A helical minibinder against an enterococcal DUF1642 protein

The surface covered by the binder lies on a DUF1642 domain-containing protein from an unclassified Enterococcus. It is largely helical, with an exposed tryptophan and aliphatic side chains bordered by polar groups and acidic loops. The binder is a 66-residue helical miniprotein. All structures and changes in binding described here come from computation, not experiment.

Target sequence: MNKQELIEKIEARNVCDLAVSDSFKNGFNTMKGIAVDLASELDEPVKPEVTQFVADWYEQHKDILDYSIWEACVNSIADYDDLEGTTGNEFYDWLINAGGKDGEHERITLLVHMKDGYTVKEPKWVVKFEDAGCEFYFTWWSNIYKTNDNPLSPDGHTDKTDTTVFKFADKAKAEAVAVLVEGSVEEV

Starting binder sequence: SEETEKKIYELAKNLLDSMIKRGLTDTEMAIVFLEVVKSADGLTKEEIKQFARSIKELHEEYRRRQ

The predicted pose of the binder on its target:
Amino acid sequence: MNKQELIEKIEARNVCDLAVSDSFKNGFNTMKGIAVDLASELDEPVKPEVTQFVADWYEQHKDILDYSIWEACVNSIADYDDLEGTTGNEFYDWLINAGGKDGEHERITLLVHMKDGYTVKEPKWVVKFEDAGCEFYFTWWSNIYKTNDNPLSPDGHTDKTDTTVFKFADKAKAEAVAVLVEGSVEEV
Amino acid sequence: SEETEKKIYELAKNLLDSMIKRGLTDTEMAIVFLEVVKSADGLTKEEIKQFARSIKELHEEYRRRQ
Repeated sequence: MNKQELIEKIEARNVCDLAVSDSFKNGFNTMKGIAVDLASELDEPVKPEVTQFVADWYEQHKDILDYSIWEACVNSIADYDDLEGTTGNEFYDWLINAGGKDGEHERITLLVHMKDGYTVKEPKWVVKFEDAGCEFYFTWWSNIYKTNDNPLSPDGHTDKTDTTVFKFADKAKAEAVAVLVEGSVEEV
Repeated sequence: SEETEKKIYELAKNLLDSMIKRGLTDTEMAIVFLEVVKSADGLTKEEIKQFARSIKELHEEYRRRQ
């Protein structure tokens, strides 16, 4: 039973109006409100956000994952296809190139919990360019115009993850900006 | 090579036997397996694939004996 189901069950509880005093009904409804408030304070795990290829792999293999995470992992490595663009190759690289000291543990934990629900991360794109020998991530066009004939002067930030870095939802638009600033597109 | 294949099979057998002796869960076995694969600096992707096939086959054999 999840948090929302608990709240709904509490809210569905009522007393018979004809069987009890007004004072009892007021007390019951007060305690019901307190119970809903307490239930609303429960911490629930945030659903994992995964990339589309992890979701695709999970949906193809979820029956074996539910049976044995061990078999799912071993089969994925034993039977992967080296052909370009296959979900198996991306999943293999995702498993093996897990970052950090505990990356494998985090990936296995993620897979174990995907059966409880997950969301798919929509891809975004950023534009990287160079200025004065330094790499920047496109934030927007500069507010400074020197003439009407020079309208395109990009501003940028050195930190790819900075909130001012402009994130395109449409890759084609990111590519167009990349042409204009003589840069390149990166997925985030 | 036949020598490399033998070494890979022995690695797979030793790893599986160790995990079973320690009573690891499927989740723990998956984690250890992936850590070994990640740490296999001297193995090609094809050799890693062979390692996974060997440990899979050995585990299936172990289960048949149970």

At the outset, the binder's second and third helices cover target residues W70, V74, I77 and A78, and the second also reaches E104, H105 and I108. Each variant is compared with the parent sequence, the best design up to that point.

The first variant combines M19I, D26I and F33I, and computed binding goes down sharply. All three original residues touch target W70, while D26 also hydrogen-bonds to target S68 and F33 reaches V74 and I77. The variant has no reliable pose, so losing the aromatic ring is only one plausible cause.

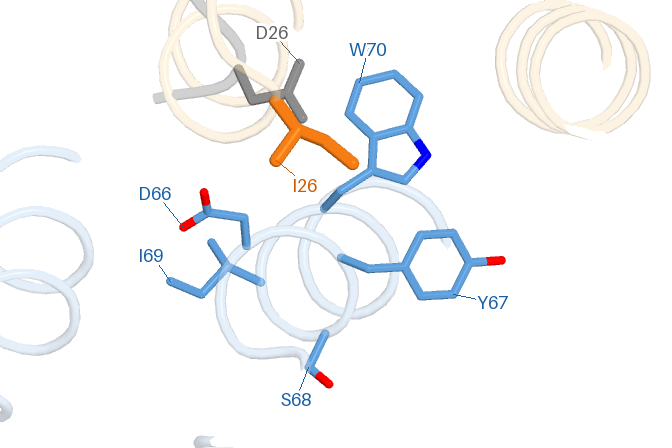
D26I beside target D66 through W70, with the old side chain gray, the new one orange and target residues blue. Each close-up shows one of several predicted models, with close polar atoms joined by dashes; the text follows the consensus of the predictions, so the two can differ.

Together, D26R, F33Y and A52G are predicted to be severely damaging. Again no dependable pose emerges. Tyrosine brings a hydroxyl to a nonpolar contact, and glycine removes the methyl that rests on target I77 and A78; either could contribute, as could the charge reversal.

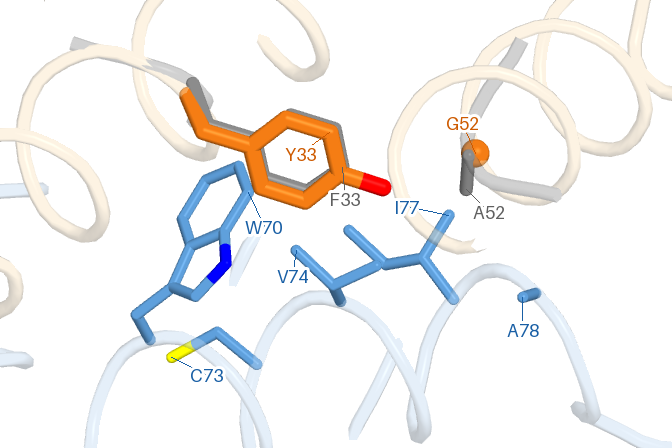
F33Y and A52G laid onto the parent's pose, with target W70, C73, V74, I77 and A78.

With A30E and I55S, the modelled interaction gets much weaker. In the parent, A30 lies against target I69 and I55 against W70. The variant cannot be placed with confidence, perhaps because both nonpolar contacts now receive polar groups.

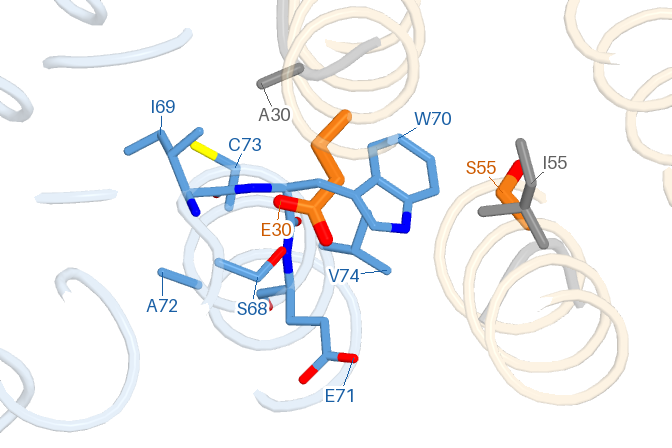
A30E and I55S laid onto the parent's pose, with target S68 through V74.

A30W with I55T is predicted to impair binding greatly, and leaves the pose uncertain. Tryptophan may be too bulky for the alanine's place beside target I69, while threonine offers W70 less hydrocarbon than isoleucine does.

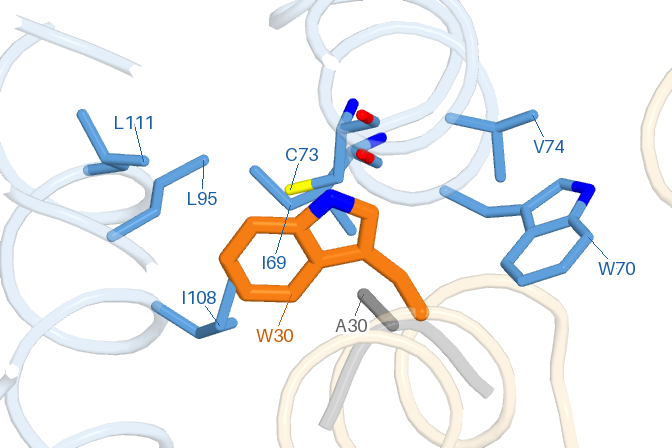
A30W laid onto the parent's pose, with target residues including I69, W70, C73 and I108.

Computed binding falls steeply when A30N is paired with K56R, again without a trustworthy pose. The original K56 touches target V74, hydrogen-bonds to N75 and forms a salt bridge with D79. Arginine keeps that charge, so suspicion falls on enlarging residue 30, although no variant tests this alone.

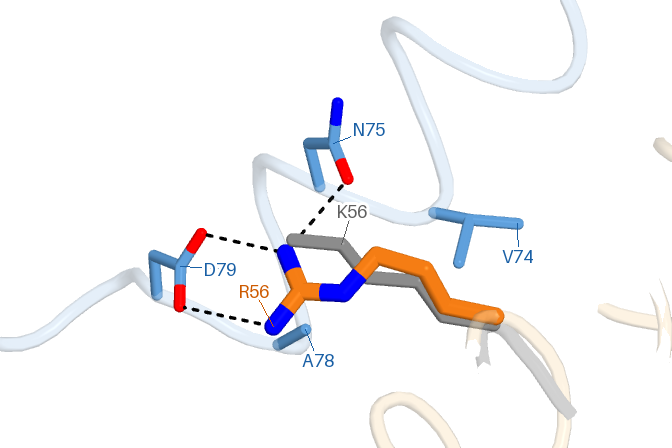
K56R with target V74, N75, A78 and D79.

M19K, in the first helix, is predicted to be tolerated. Lysine meets target W70 as methionine does, presumably through its methylene groups. Elsewhere, binder A52 and I55 gain contact with target V74, while F33 loses contact with W70. The starting design remains the parent.

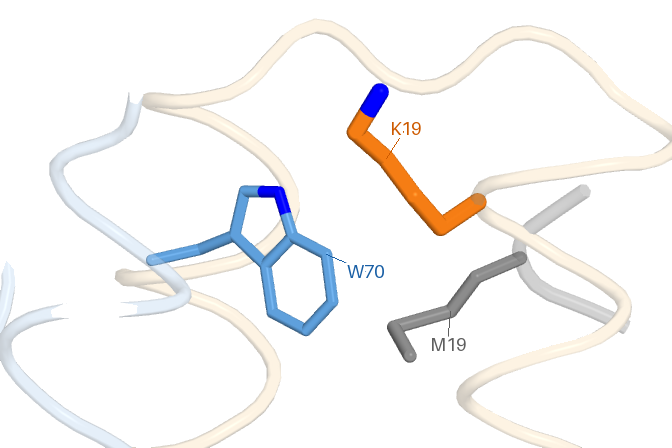
M19K next to target W70.

For V32T, computed binding goes up. Neither valine nor threonine at this second-helix position steadily touches the target, so direct contacts do not explain the gain. Binder D26 now packs against target S68 and hydrogen-bonds to the I69 backbone, suggesting a subtle change in how the helix sits. V32T enters the parent sequence.

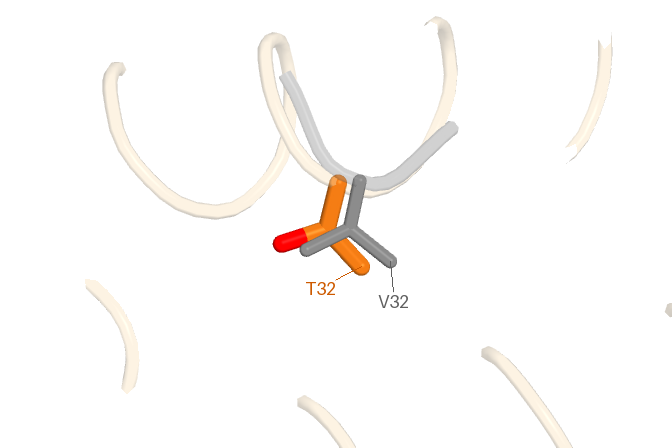
V32T, with no target residue near enough to be drawn.

I31M and R63Y leave computed binding about level. Methionine keeps the isoleucine's contacts with target H105 and I108. Tyrosine gives up the arginine's hydrogen bond to target Y67 and salt bridge with E71, which suggests these links are dispensable, unless added packing by binder A30 and V37 compensates. Neither edit is kept.

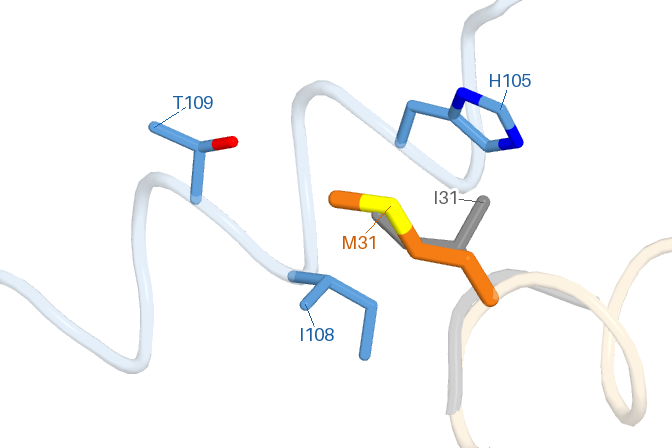
I31M with target H105, I108 and T109.

The combination of E35R, K45R and R53L is predicted to make little difference. R35 replaces a like-charge encounter with target E104 by a salt bridge, R45 adds a hydrogen bond to target N89, and L53 still touches target A78 but cannot hydrogen-bond to its backbone. These effects may cancel, or solvent exposure may make each small. The parent stands.

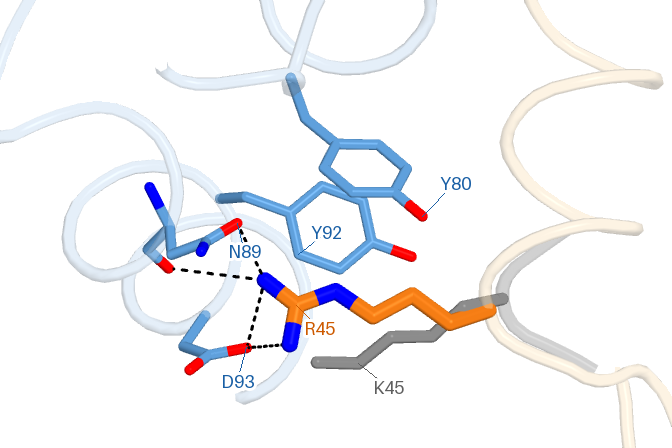
K45R with target Y80, N89, Y92 and D93.

With I31M and E35D, the modelled interaction is essentially unchanged. M31 again covers target H105 and I108. The shorter D35 hydrogen-bonds to H105 but remains near the negative charge of E104, and binder D26 loses its bond to the target I69 backbone. The pair is not retained.

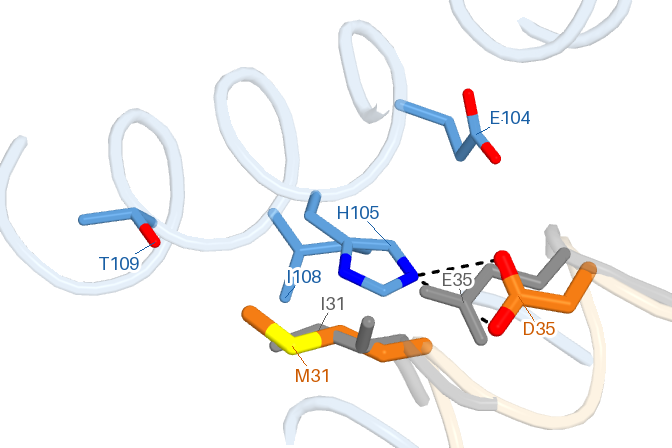
I31M and E35D with target E104, H105, I108 and T109.

K45R on its own is predicted to be neutral. Arginine preserves the contact with target Y92 and the salt bridge with D93, while trading contact with Y80 for a hydrogen bond to N89. Either cation appears to suit this site, and lysine stays.

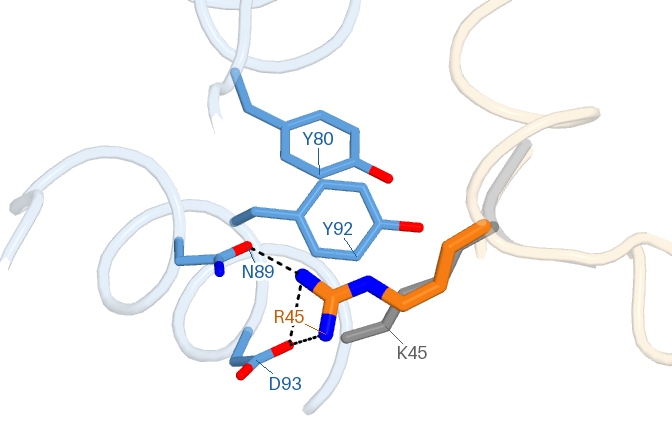
K45R alone, beside target Y80, N89, Y92 and D93.

D26P together with K49A is predicted to improve binding. Proline abandons the aspartate's hydrogen bonds to target S68 and I69 and rests against D66 and Y67. Binder T27 gains a hydrogen bond to D66, and A30 now meets target W70 and C73. Proline often suits the beginning of a helix, and here it also removes a negative charge near D66. A49 only grazes target I77 and A78, whereas lysine lay against Y80, so the proline is the likelier source of the gain. Both edits are carried forward.

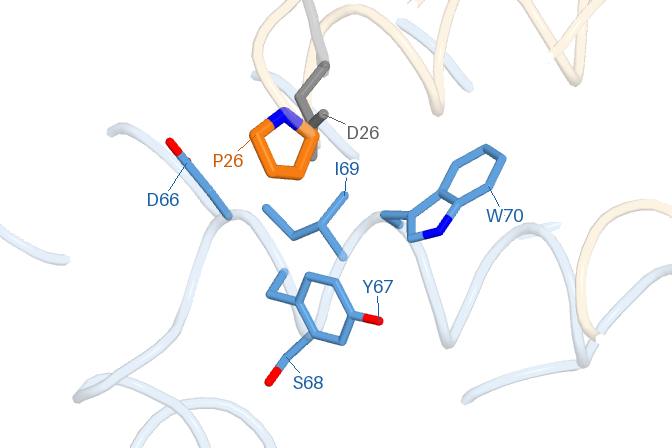
D26P with target D66, Y67, S68, I69 and W70.

L34M, I55L and K56P make the modelled interaction far weaker. M34 retains the leucine's contacts with target C73, I77 and E104, but L55 holds only V74, losing W70, and P56 loses the hydrogen bond to N75. A proline within the third helix also interrupts backbone hydrogen bonding and may distort it. The parent is unchanged.

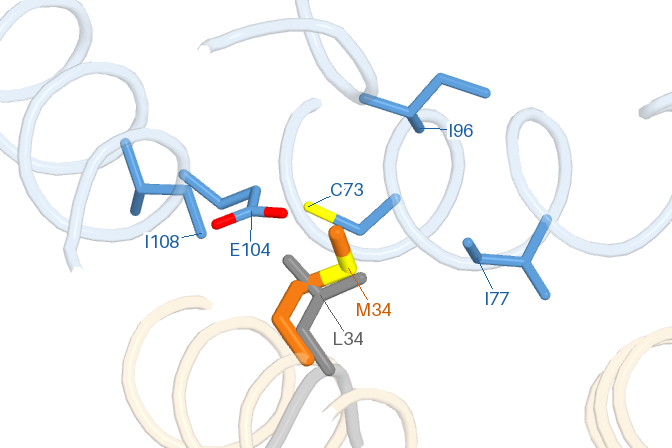
L34M with target C73, I77, I96, E104 and I108.

The set A30G, E35D and A49K is predicted to be advantageous. G30 only brushes target W70 and C73, and removing its methyl may let the helix settle closer, since binder T27 now reaches target I69. D35 exchanges the glutamate's like-charge approach to target D102 for a hydrogen bond to H105. The restored K49 touches target A78 and hydrogen-bonds to the Y80 backbone. The credit cannot be divided, and all three join the parent sequence.

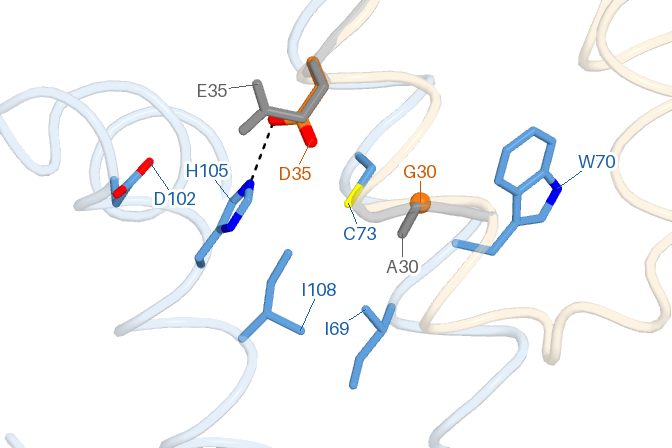
A30G and E35D with target I69, W70, C73, D102, H105 and I108.

With I31N, L34M and V37I, computed binding drops by a wide margin. N31 still faces target H105 and I108, now with a polar amide. M34 swaps target I77 for L95, I37 stays on I77, and binder T27 loses target I69. Poorer hydrophobic fit is a reasonable inference, but no single edit can be blamed, and none is kept.

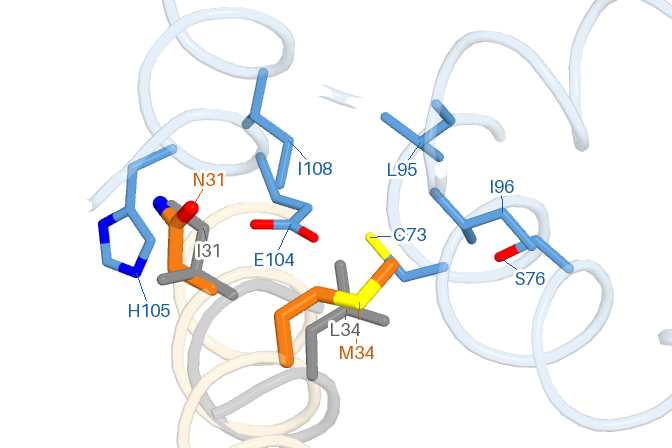
L34M and I31N with target residues including C73, L95, E104, H105 and I108.

The best design overall therefore differs from the start by D26P, A30G, V32T and E35D. Its predicted binding is far stronger, and its interface is modelled with confidence.

Final binder sequence: SEETEKKIYELAKNLLDSMIKRGLTPTEMGITFLDVVKSADGLTKEEIKQFARSIKELHEEYRRRQ

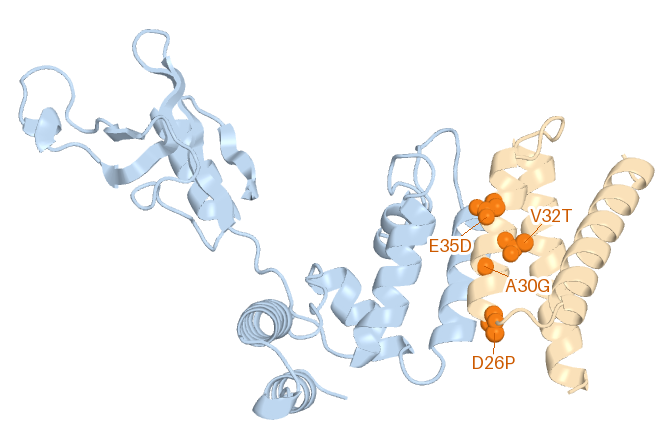
The whole final complex, with the target pale blue, the binder pale orange and side chains that differ from the start as orange spheres.

For this target, the predictions favor a closely fitted nonpolar center. Binder F33, L34, V37, A52 and I55 cover the target's W70, C73, V74, I77 and A78, with M19, M29 and H59 also gathered around W70. Position 30 does best with glycine or alanine, and position 31 with isoleucine or methionine against target H105 and I108. At the margins, the favored design has proline at 26 beside target D66 and Y67, threonine at 32 away from the interface, and aspartate at 35 facing target H105. Binder K38 and K45 pair with target E104 and D82, while K49 and K56 hydrogen-bond to the target's Y80 backbone and N75.

The predictions give no clear reward for simply adding a peripheral salt bridge. They argue against larger residues at 30, polar replacements at 31 or 55, altering F33 or L34, and proline inside the third helix, although each of these cautions rests on variants with several edits.